Minibinder variants against Thermotoga maritima TM_1000

The binder covered a mostly helical surface of the UPF0332 protein TM_1000, where aliphatic and aromatic side chains lay among charged ones, along with a neighbouring loop. All structures were computed, and each verdict on binding was a prediction from the modelled interface, not a measurement.

Target sequence: MNEKEKIIEYWRRRARECLDDAKLLLKNERLHSAVNRIYYALFYQVSALLLAKGLSFSKHSGVLAAFNREFVKTGKVNKELGKFYNRMFEHRKTGDYGELVEFEEENVKDWIRKAEGFLDAIEKLIEDLKRA

Starting binder, 92 residues: GDEDEEEAEKDEIVQYFDEDAKRIYVKARKAMRKMERQGKPLDPEVILDSVKAAVPEAEDDEITFAIPIGVDLQEGEEAALAIEKAVIEILQ

Backbone model:
């Protein structure tokens, strides 16, 4: 397995682990921490997708910009998934800075469900790029 | 010294990095290659300190990008996971 493939597989594993962590944090009523883990699940999966396209960025804003440019604006990823990534990106910033925003348990449950679908959709694109 | 950096710049993965990512990765990889030559196990605190000394303006996100990549390529996925978690703990 070449170096690119090793890192793609590592990030795909990290994405699933972050989502599993979000579920445990929700179960323990750690809502801000759960939202943080949801975001990182998406971030690792998108980073894997971008690397499958030959792109990698050390900054989160670079990943966001490239995901929108290469996949959302081109229609390869539907706009609802793009909006979800943007929302979680912003919630991560709010949670990281200790804002007074309260998350609702039912919203976090919904976001975990959406994150599962997000990871599955991106996984399919990664597999398609590997065959191309 | 500079030989470790030259070897790190030749890593296949570097071709996919932007300039910020490449600079931090090369310094992290340099520290890892030095430990390997010395027969020492990878130590997350030493790698982190080496990167911070070489790139004092490095942001936490850039460090958590670079260190696990180098560890995965050298030691494999399980080592990368363990060291990434340790680095995140230290940065908190």

Each round mutated the parent sequence, meaning the best binder up to that point. Residues belong to the binder unless marked as the target's.

1. With Ile24 to Leu and Glu77 to Gly, the predicted result was improved binding. Glu77 had formed a salt bridge with target Arg13, whereas glycine only grazed target Tyr10 and Arg13. Leu24 brushed target Ser58, which also gained packing from Ala21 and a hydrogen bond from Glu62. Neither mutation could be credited alone, and both were carried forward.

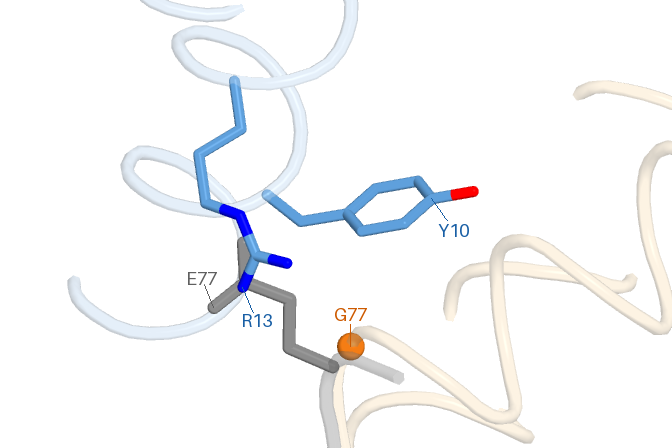
Glu77 to Gly beside target Tyr10 and Arg13, with the old side chain gray, the new residue orange and target residues blue. These views use one predicted model apiece and draw its polar contacts as dashes; the text counts only contacts that most of the models share.

2. The Asp72 to Val variant looked like a better binder than the parent sequence in the model, and was kept. Aspartate, in helix 5, had rested on target Ile7; valine also reached target Lys6 and Tyr10. Either the wider packing or the removal of a charge beside a hydrophobic patch could have helped.

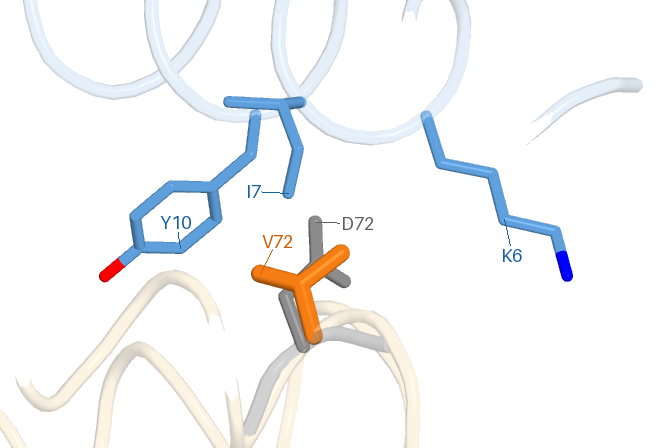
Asp72 to Val with target Lys6, Ile7 and Tyr10.

3. Against the target, the form with Ala21 to Glu and Ile69 to Leu was predicted to perform on a par with the parent sequence. Glu21 added hydrogen bonds to target Ser56 and the backbone of target Phe57, while Leu69 covered target Ile7 and Trp11 as isoleucine had. The new bonds may only have repaid the cost of desolvating glutamate. Neither mutation was kept.

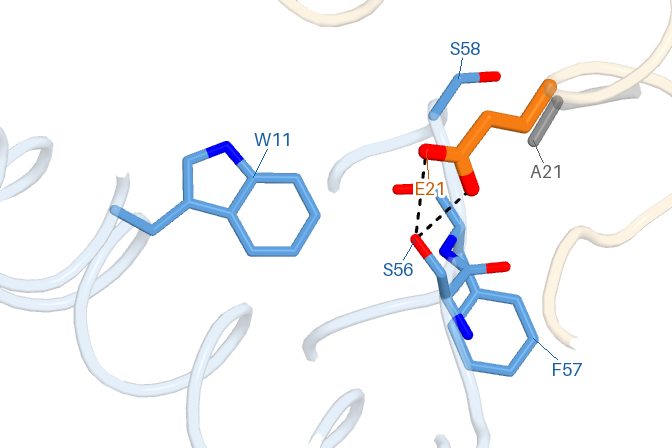
Ala21 to Glu with target Trp11, Ser56, Phe57 and Ser58.

4. Modelling Glu12 to His suggested essentially unchanged binding, so the parent sequence stood. Histidine removed a negative charge in helix 2 close to target Glu3 and preserved the backbone hydrogen bond to it. The repulsion had apparently cost little.

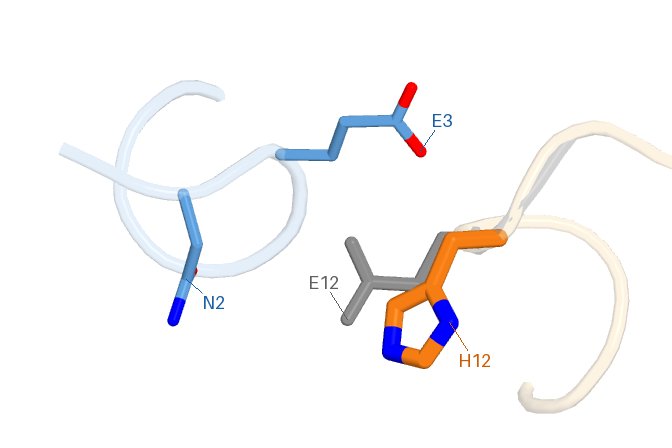
Glu12 to His near target Asn2 and Glu3.

5. When the binder took on Phe17 to Leu, the computed result was a slight improvement, and the mutation was adopted. This loop residue went from lying against target Ser56 to scarcely meeting it, while the backbone of Ala21 gained a hydrogen bond to target Ser58. The benefit may therefore have been indirect.

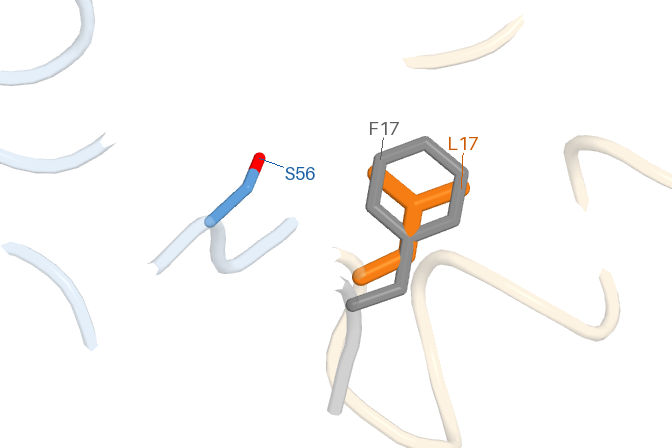
Phe17 to Leu beside target Ser56.

6. The Tyr16 to Ala variant looked neither better nor worse than the parent sequence in predicted binding. Alanine, in helix 2, gave up packing against target Lys4 and Leu51 but still met target Gly54 and held the main-chain hydrogen bond with target Ser56. The ring seemed dispensable, although tyrosine stayed.

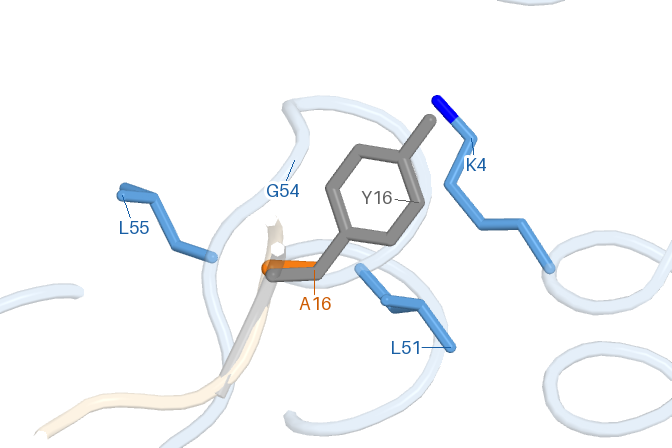
Tyr16 to Ala with target Lys4, Leu51, Gly54 and Leu55.

7. The Tyr16 to Thr form performed worse than the parent sequence against the modelled target and was dropped. Threonine lost target Lys4, kept tyrosine's other contacts and added a hydrogen bond to target Ser56. Since alanine had been tolerated, lost bulk was an unlikely cause; a beta-branched side chain may have suited this helical position poorly.

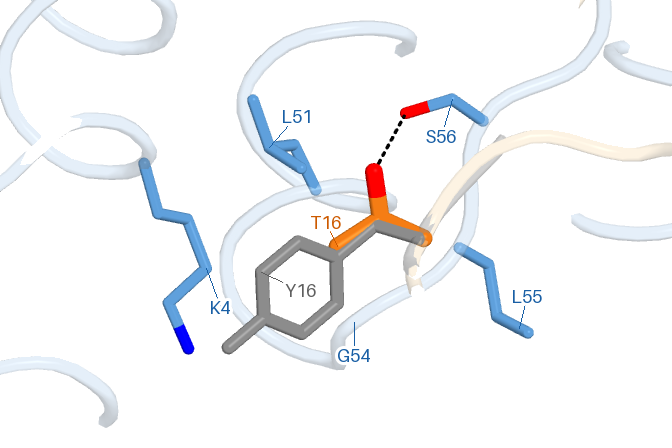
Tyr16 to Thr with target Lys4, Leu51, Gly54 and Ser56.

8. Evaluating Glu62 to Asp suggested poorer predicted binding, and glutamate remained. Aspartate, in helix 5, retained the hydrogen bond to target Ser58 and the salt bridge with target Lys59 but no longer packed against either. The main-chain pairing of Tyr16 and Asp18 with target Ser56 also went. Glutamate's extra methylene probably let the binder sit better along this loop.

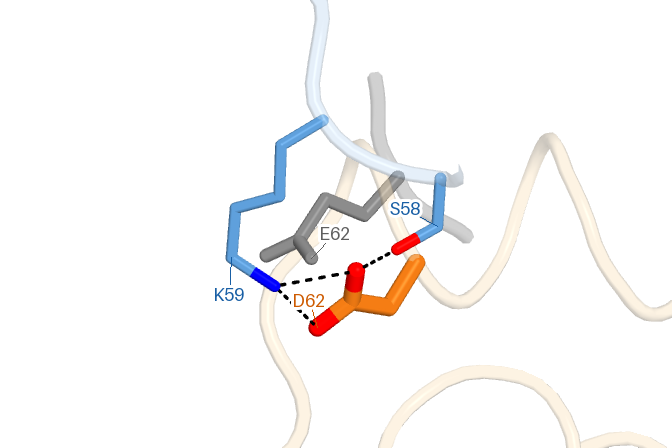
Glu62 to Asp beside target Ser58 and Lys59.

9. With Ile13 to Asn, the expected result was a large loss of binding. Isoleucine had extended from helix 2 onto target Ile7 and Leu51, whereas asparagine contacted only target Glu3. A polar amide presumably could not replace that hydrophobic cover, even with a hydrogen bond. Ile13 was retained.

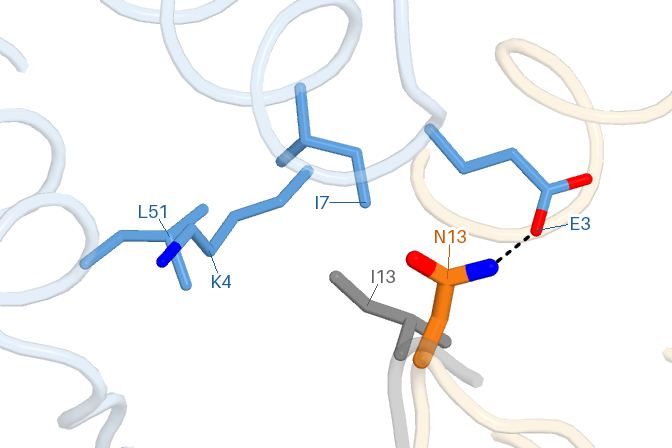
Ile13 to Asn with target Glu3, Lys4, Ile7 and Leu51.

10. The variant combining Glu12 to Arg and Tyr16 to Trp looked like a worse binder than the parent sequence in the model, and was set aside. Arg12 kept the backbone hydrogen bond to target Glu3, and Trp16 reproduced tyrosine's contacts with target Lys4, Leu51, Gly54 and Ser56. These contacts did not explain the decline or single out either mutation.

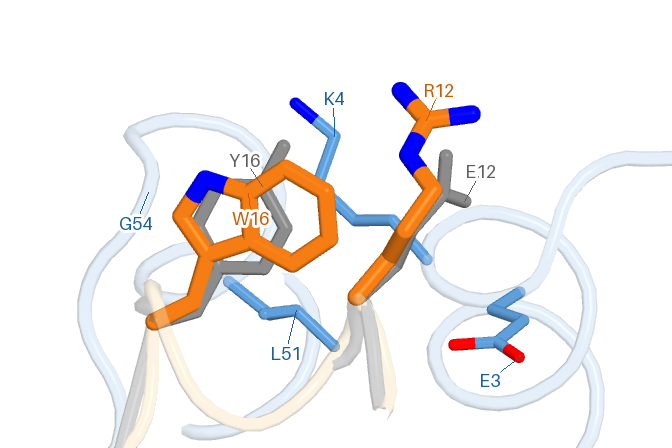
Tyr16 to Trp and Glu12 to Arg with target Glu3, Lys4, Leu51 and Gly54.

11. Against the target, the Glu78 to Gln form was computed to perform about as well as the parent sequence, which stayed unchanged. The salt bridge from helix 6 to target Arg13 gave way to a glancing contact. That charge pair seemed to contribute little, as is common where water competes for the charges.

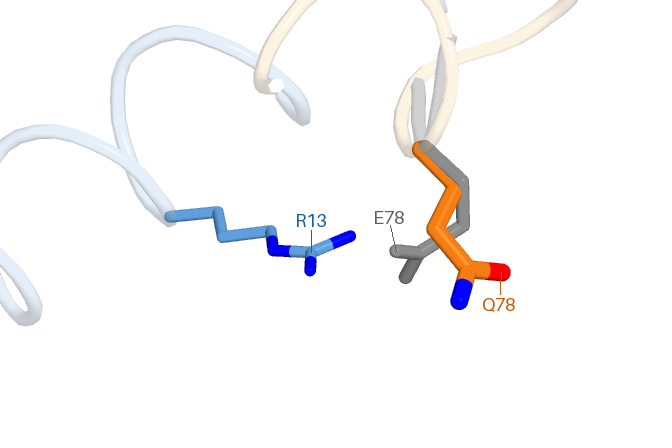
Glu78 to Gln beside target Arg13.

12. Modelling Asp18 to Leu with Phe65 to Tyr suggested far poorer binding, and both were discarded. Asp18 had paired its backbone with target Ser56 and leaned on target Phe57; Phe65 had nestled among target Trp11, Phe43, Phe57 and Ser58. The variant could not be placed reliably, so its contacts were unknown. Burying a hydroxyl among aromatic rings can be costly, but the loop mutation could equally have been responsible.

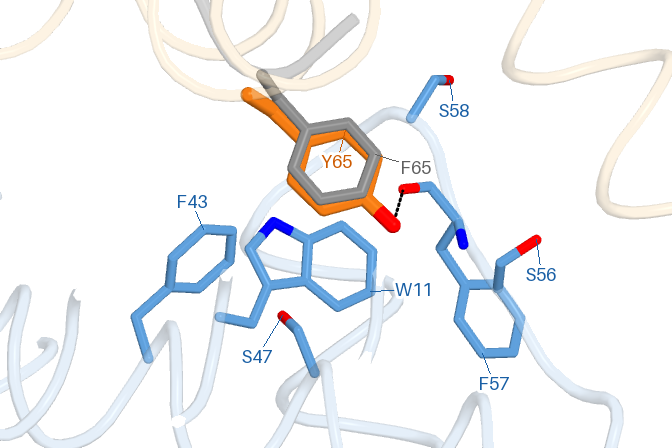
Phe65 to Tyr with target Trp11, Phe43, Phe57 and Ser58.

13. When the binder took on Glu12 to Arg alone, the predicted result was weaker binding, and it was not kept. The backbone bond to target Glu3 survived, but Ile13 left target Leu51 and Ala21 left target Ser58. As histidine had been tolerated, arginine's length or full positive charge may have unsettled the fit. This mutation could have accounted for the decline in round 10.

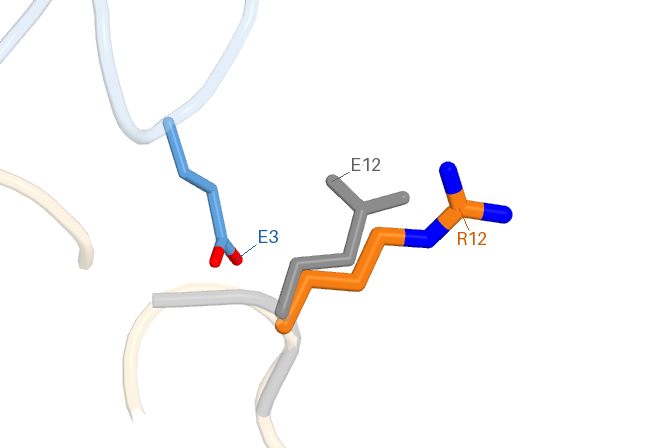
Glu12 to Arg near target Glu3.

14. The Val72 to Ala variant looked about equal to the parent sequence in computed binding, so valine stayed. Alanine lost target Lys6 and only skimmed target Ile7 and Tyr10. This implied that round 2 owed more to removing aspartate than to valine's packing.

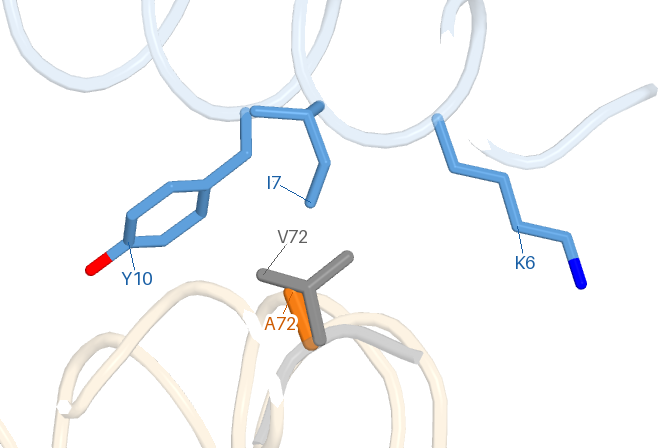
Val72 to Ala with target Lys6, Ile7 and Tyr10.

15. The form with Ile69 to Val and Gly77 to Trp performed on a par with the parent sequence in the prediction, and was not adopted. Val69 held target Ile7 but lost target Trp11, while Trp77 settled against target Tyr10 and Arg13, which glycine had hardly reached. The effects may have cancelled, or both may have been small.

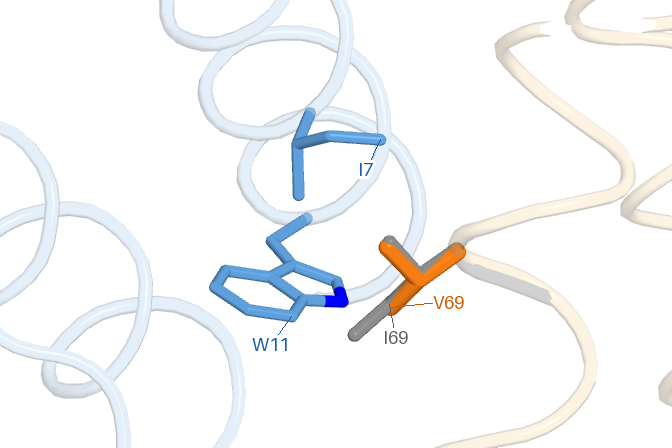
Ile69 to Val beside target Ile7 and Trp11.

16. Evaluating Glu7 to Asp suggested no real change in predicted binding, and the parent sequence stood. Neither acid made lasting contact with the target from helix 1, which probably explained the indifference.

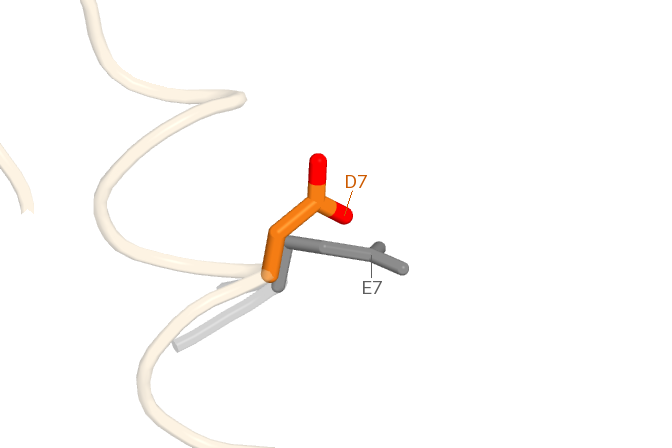
Glu7 to Asp, with no target residue near enough to draw.

The best design came from round 5 and carried Phe17 to Leu, Ile24 to Leu, Asp72 to Val and Glu77 to Gly. It was predicted to bind far better than the start, and its interface was modelled with confidence.

Final binder: GDEDEEEAEKDEIVQYLDEDAKRLYVKARKAMRKMERQGKPLDPEVILDSVKAAVPEAEDDEITFAIPIGVVLQEGGEAALAIEKAVIEILQ

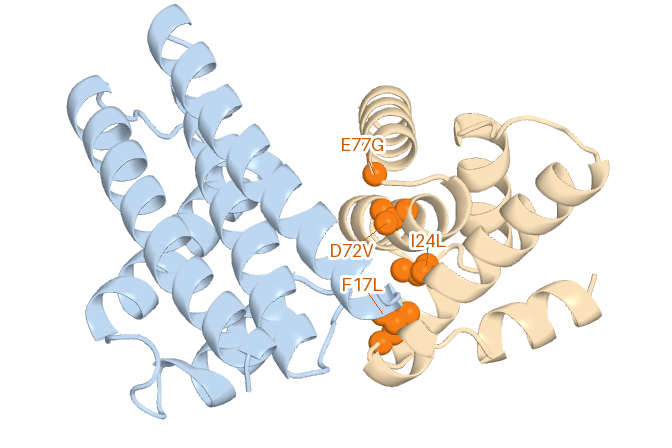
The final complex, with the target pale blue, the binder pale orange and side chains that differ from the start as orange spheres.

The predictions favoured hydrophobic cover for the target's helices: isoleucine at binder position 13 against target Ile7 and Leu51, an aliphatic residue at 69, and a small nonpolar one at 72. Phe65, among the target's aromatic rings, seemed worth preserving, though it was never mutated alone. Along the target's loop, they favoured full-length glutamate at 62 against target Ser58 and Lys59, with backbone pairing from positions 16 and 18 to target Ser56. The Tyr16 ring and salt bridges to target Arg13 appeared optional. The choices to avoid were asparagine at 13, arginine at 12, threonine at 16, aspartate at 62 or 72, and Leu18 combined with Tyr65.